Q: What is the target, and where does the binder sit on it?

A: It is a DUF3081 domain-containing protein from Gammaproteobacteria. The site combines helices, strands and loops, and the binder, a 93-residue minibinder, meets it with three helices. Every structure and outcome here is computed, and none has been confirmed by experiment.

Q: Here is the target: MALHKYLSIFNRVIEHGERRNDKYHSHGLTAWHDFEGYTCFIGYRELTMTIYFHNKYTYDTPDRQTLTEFETLIDQLTNDKAFHG

And here is the starting binder: SRARLIARLKRRLKRDRRRLRRLLKRRLRRRPNFQVPEQYAGYYNAVIADIRAAADDDDDDDDDDDEDADDDEIITLALWYYRLLRFLKRLLA

The predicted pose of the binder on its target:
């Protein structure tokens, strides 16, 4: 899945999500970034995706089922015109 | 410090603006009908508006063909630019 799909979802959650404890929540996703703003995080249940400035990414402690659910949700939201407004 | 972070973000955004201008100029020369997917249009248009509004130094350098990017790379850079721009605006608010 192309990295810009994850970035677009991240941007949407940051812009339109509910803010709680300096994190933003929407559609079962949590979005936040580091102090300097160069590292982006997307949370889904116990999964945390880390997106680095140089277009690298990792998953923290991935359960295979949770990862499959996350990828499915990202793909659904990417194609959801109402979500992107 | 906050001031140091803001200065660093401004320098990064200026660098990325110049890079985006070059890449887009080259891309439109090759394929004048460059289009972004509809779901990214809002982000892309906001980036283009900011790039046009910025009072950067005029750059008279000829564009060589040594820097090129496909559509996915250009879109990804634009989305990173959008995110950093929004973060800077939040820090300045």
């Amino acid at each position: 899945m192309a990295l810009h799909k994850y970035l677009s979802i991240f941007n949407r959650v940051i812009e339109h999500g509910e803010r709680r404890n300096d994190k933003y929540h929407s559609h079962g996703l949590t979005a936040w970034h580091d102090f300097e703003g160069y590292t982006c995080f997307i949370g889904y249940r116990e999964l945390t995706m880390t997106i680095y400035f140089h277009n690298k990414y990792t998953y923290d402690t991935p359960d295979r089922q949770t990862l499959t659910e996350f990828e499915t949700l990202i793909d659904q939201l990417t194609n959801d015109k109402a979500f992107h407004g | 410090s906050r001031a140091r972070l803001i200065a660093r973000l401004k320098r990064r955004l200026k660098r990325d603006r110049r890079r985006l201008r070059r890449l887009l100029k080259r891309r439109l020369r090759r394929r004048p009908n460059f289009q972004v997917p509809e779901q990214y249009a809002g982000y892309y248009n906001a980036v283009i508006a900011d790039i046009r509004a910025a009072a950067d130094d005029d750059d008279d350098d000829d564009d060589d063909d040594d820097e090129d990017a496909d559509d996915d790379e250009i879109i990804t850079l634009a989305l990173w630019y959008y995110r950093l721009l929004r973060f800077l605006k939040r820090l300045l608010a």

What does L79V/R86Y, in the binder's third helix, do in the first round?

A: It scores level with the start, which stays. Valine keeps leucine's contact with target L7 but no longer reaches H4. Tyrosine trades a salt bridge with target E15 for packing against I14 and E15, so that charge pair seems dispensable.

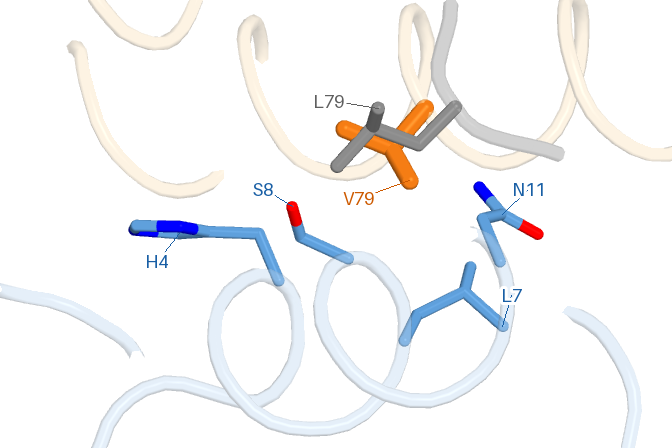
L79V is shown with the old side chain in gray, the new one in orange, and target H4, L7, S8 and N11 in blue. Throughout, dashed lines are the polar contacts of just the one model drawn; some don't hold up in repeat predictions, and the text doesn't count them.

Q: What about E38D/L79F/R83K?

A: It scores below the start and is dropped. Originally, binder E38 pairs with target K81, binder L79 lies against target H4 and L7, and binder R83 meets target F10, G37 and C40. The variant cannot be placed reliably on the target, so there are no new contacts to explain the loss.

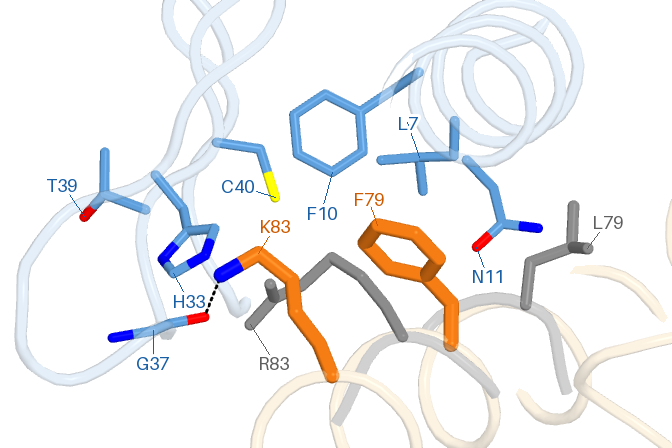
R83K and L79F are shown with target L7, F10, G37 and C40.

Q: And R8A/E38L?

A: The pair is predicted to be tolerated, but is not kept. Alanine in the first helix loses the salt bridge to target E36, and leucine in the second loses the one to target K81. Neither bridge appears essential, perhaps because water competes well for such charges.

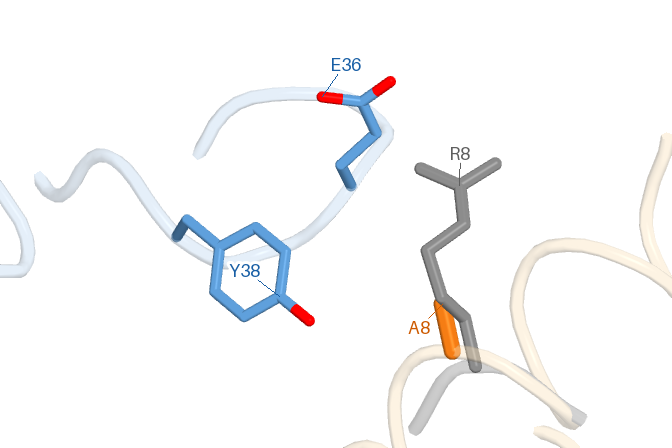
R8A is shown with target E36 and Y38.

Q: How does L9M/Y40L/F87M fare?

A: It is predicted to impair binding, so the start stands. Binder L9 only grazes the target, but Y40 hydrogen-bonds to target H4, and F87 rests on target H33, E36 and G37. Removing both rings may be the cause, though the variant's placement is too uncertain to tell.

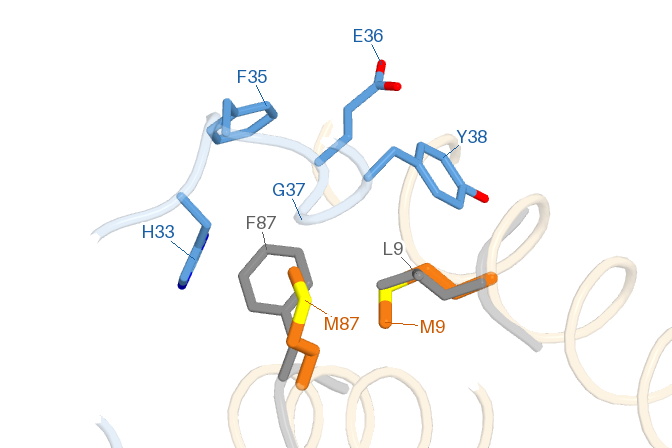
F87M and L9M are shown with target H33, F35, E36, G37 and Y38.

Q: What comes of L5Y/L79M/R83L?

A: The score hardly moves, and the start remains. Binder position 5 keeps target E36 but loses F35, while methionine at 79 exchanges target H4 for S8. Leucine at 83 gives up arginine's hydrogen bond to the target G37 backbone and settles against F10 and N11.

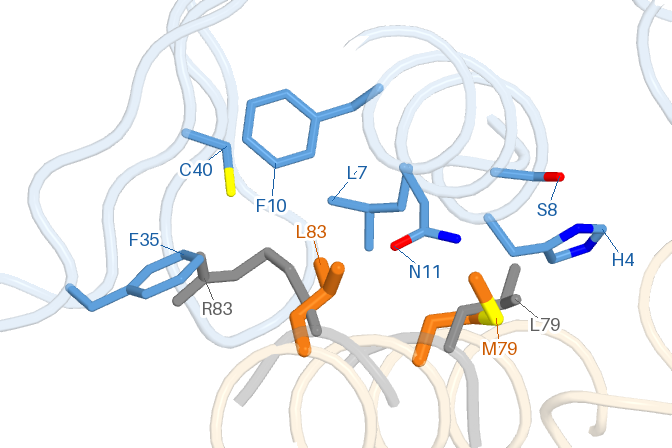
R83L and L79M are shown with target H4, L7, S8, F10 and N11.

Q: And R83L alone?

A: It scores above the start and becomes the best design so far. Leucine again leaves target G37 and C40 and sits against F10 and N11. An uncharged side chain probably suits this partly nonpolar patch, and the other replacements in the previous round apparently offset the benefit.

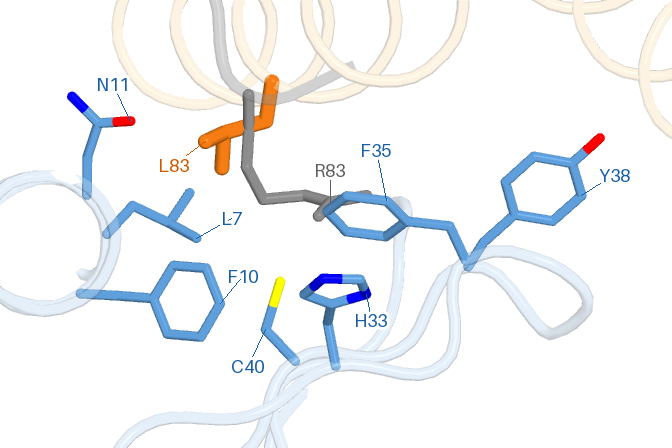
R83L is shown with target F10, N11, H33 and C40.

Q: On that background, what does R8Q/Y82K do?

A: It is predicted to improve binding and is carried forward. Binder position 8 moves its hydrogen bond from the target E36 backbone to target Y38, against which it also packs. Tyrosine at 82 only brushes target N11 and E15 here, and lysine makes no lasting contact. The glutamine is a plausible cause, but its effect is not isolated.

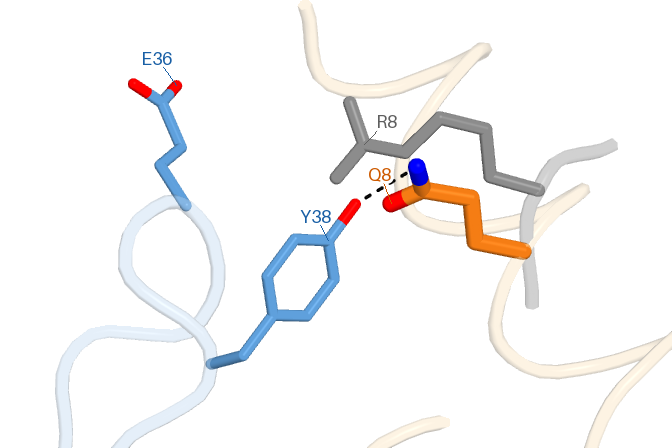
R8Q is shown with target E36 and Y38.

Q: What about Q39H/I75Q/K82Y?

A: It scores above the best design so far and takes its place. Histidine at 39 lies against target H84, as glutamine does. Glutamine at 75 preserves the packing with target H4 and adds a hydrogen bond that isoleucine cannot make. The restored tyrosine at 82 now contacts target N11 and hydrogen-bonds to E15. These polar contacts may share the credit.

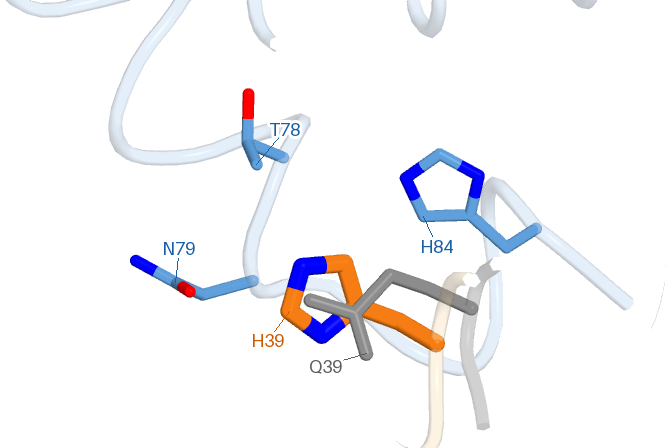
Q39H is shown with target T78, N79 and H84.

Q: How does R12Y/E38Y/Y82K turn out?

A: It is predicted to be severely damaging and is discarded. Binder position 12 swaps a hydrogen bond to the target F53 backbone for packing with target Y38 and F53. Binder position 38 still touches target K81, without the salt bridge, and lysine at 82 lets go of target N11 and E15. Binder Y43 also loses target S8. Since Y82K appears in an earlier gain, and losing the K81 bridge is tolerated elsewhere, R12Y or the combination may be responsible.

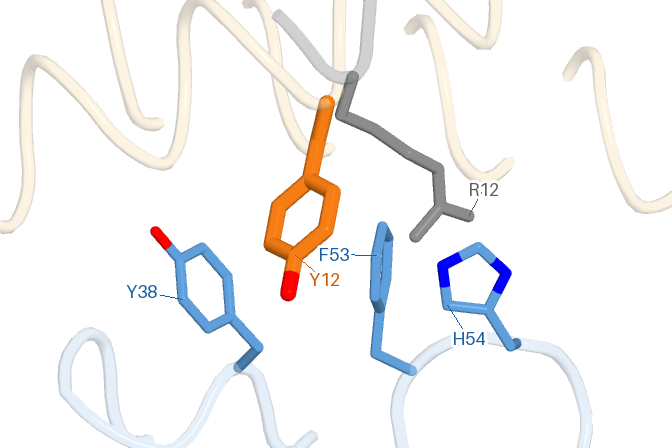
R12Y is shown with target Y38, F53 and H54.

Q: And L23M/A78M/F87I?

A: This set is predicted to be advantageous, and all of it is kept. Binder positions 23 and 78 have no stable contact with the target before or after. Isoleucine at 87 retains target F35 but loses H33, while binder L79 regains target H4 and forms a backbone hydrogen bond to N11. The contacts do not clearly explain the gain.

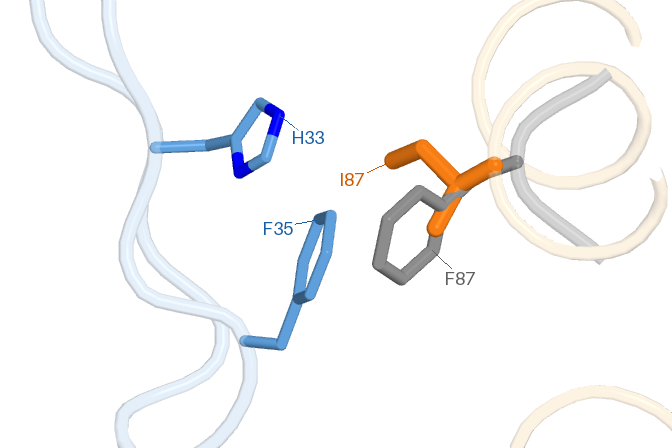
F87I is shown with target H33 and F35.

Q: What happens with A41S/L77A/L79Y?

A: It scores below the best design so far and is set aside. Tyrosine at 79 covers target H4, L7 and S8 as leucine does, but the backbone bond to N11 disappears. The binder shifts, and its Q8 loses target Y38. Binder positions 41 and 77 stay off the interface, so the larger ring or altered packing within the binder could be at fault.

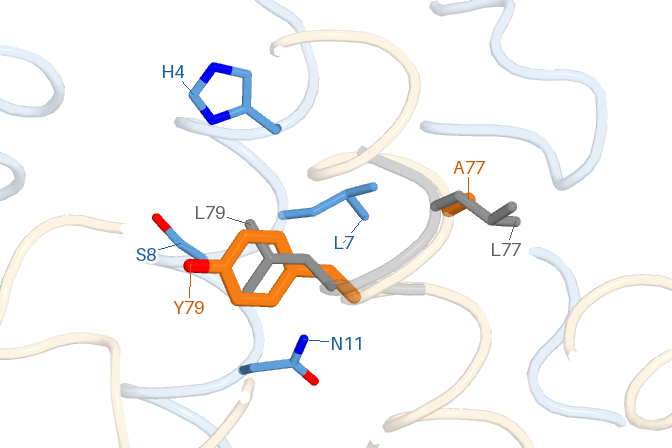
L79Y and L77A are shown with target H4, L7, S8 and N11.

Q: What does E38S do by itself?

A: It is predicted to be neutral and is not adopted. Binder E38 only skims target K81 at this stage, and serine makes no persistent contact, so there seems little to lose.

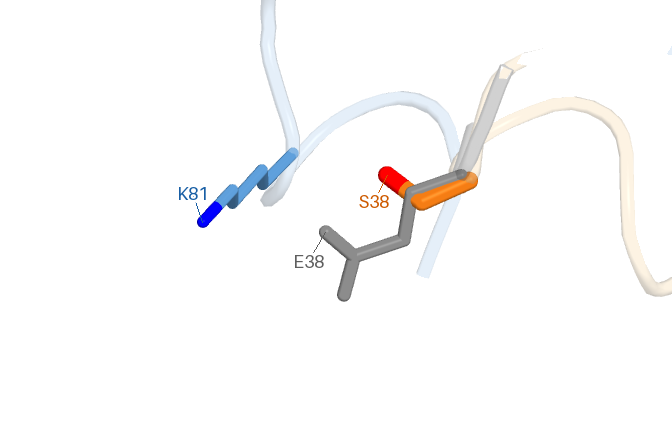
E38S is shown with target K81.

Q: And Q8R/D65E/Q75L?

A: It scores about even with the best design so far, which stays. Arginine at 8 hydrogen-bonds to target Y38 just as glutamine does, and binder loop position 65 remains out of contact. Leucine at 75 touches target H4 without a hydrogen bond. New bonds from binder H39 and T76 to the target backbone may compensate.

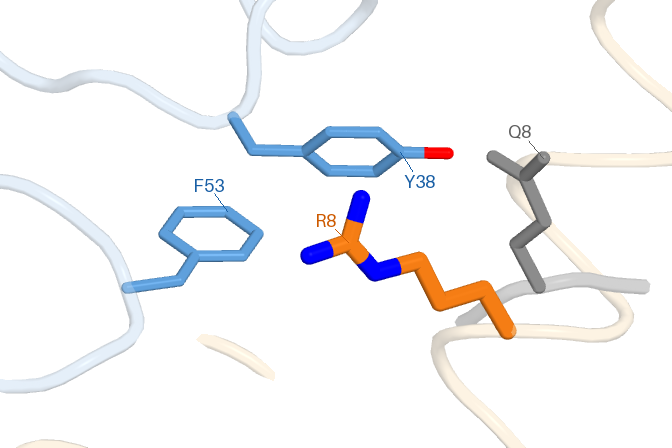
Q8R is shown with target Y38 and F53.

Q: How about L79I/L83F?

A: The pair is predicted to be tolerated, with no gain to carry forward. Isoleucine keeps target H4, L7 and S8 but loses the backbone bond to N11. Phenylalanine leaves target N11 and extends from F10 to H33, G37 and C40. Binder Q8 loses target Y38, so gains and losses may cancel.

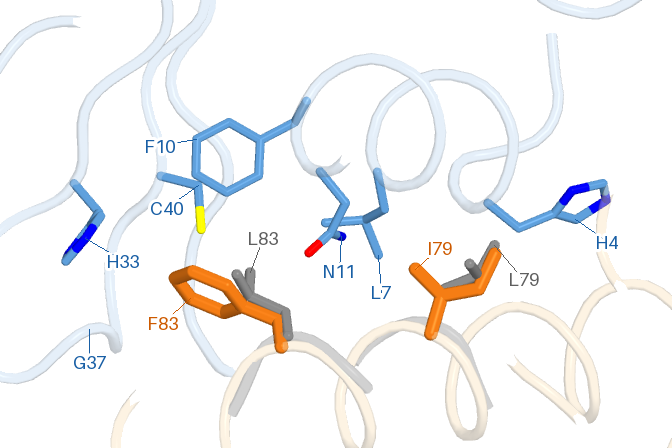
L83F and L79I are shown with target H4, L7, F10, H33 and C40.

Q: What does L83Y/R86V do?

A: It is predicted to improve binding, and both replacements stay. Tyrosine spans target F10, H33 and C40 and hydrogen-bonds to H33, whereas leucine meets F10 and N11. Valine at 86 still touches target E15 but gives up the salt bridge and I14. A ring with a polar tip may suit this patch, although valine could also contribute.

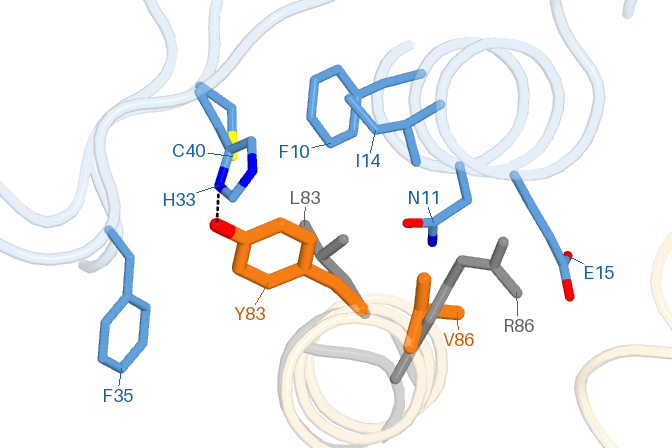
L83Y and R86V are shown with target F10, I14, E15, H33 and C40.

Q: And Q8R/Y43D?

A: It scores far below the best design so far and is rejected. Arginine at 8 trades the hydrogen bond to target Y38 for packing and a salt bridge with target E36. Aspartate at 43 pairs with target R12, but loses tyrosine's packing against target S8 and N11 and its bond to the S8 backbone. Binder Y83 also loses its bond to target H33. Because Q8R is tolerated in an earlier round, Y43D is the likelier cause.

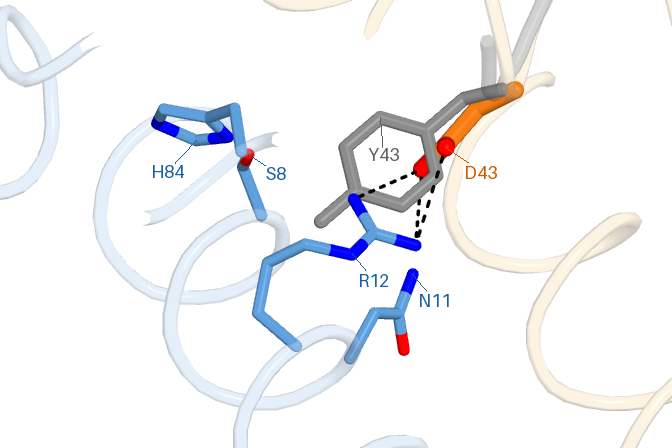
Y43D is shown with target S8, N11, R12 and H84.

Q: Which design is best overall?

A: The one carrying R8Q/L23M/Q39H/I75Q/A78M/R83Y/R86V/F87I, which scores far above the start and has a confidently predicted interface. Its sequence is: SRARLIAQLKRRLKRDRRRLRRMLKRRLRRRPNFQVPEHYAGYYNAVIADIRAAADDDDDDDDDDDEDADDDEIQTLMLWYYYLLVILKRLLA

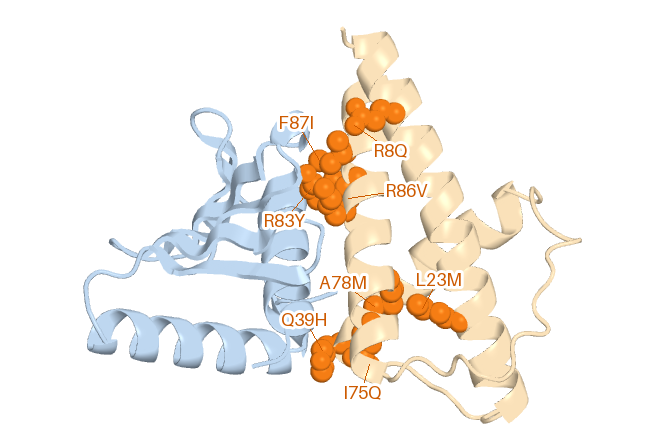
The final complex is shown with the target in pale blue, the binder in pale orange, and side chains that differ from the start as orange spheres.

Q: So what does this target want from a binder?

A: The predictions favor an interface built around the third helix. Binder W80, never varied, lies against target L7, C40, I51, Y52 and F53. Beside it, position 79 seems to suit an aliphatic side chain such as leucine, since both sets with a ring there score lower. Position 83 favors an uncharged residue against target F10: leucine helps alone, and tyrosine, which hydrogen-bonds to target H33, does better still alongside binder V86.

Around that core, the favored design offers hydrogen-bonding side chains: binder Y40, D72 and Q75 to target H4, binder Y43 to the target S8 backbone, binder Y82 to target E15, and binder Q8 to target Y38. Salt bridges from binder positions 8, 38 and 86 appear optional. Although the evidence comes from combined replacements, the predictions argue against removing the binder's tyrosines at 40 and 43, or putting one at 12.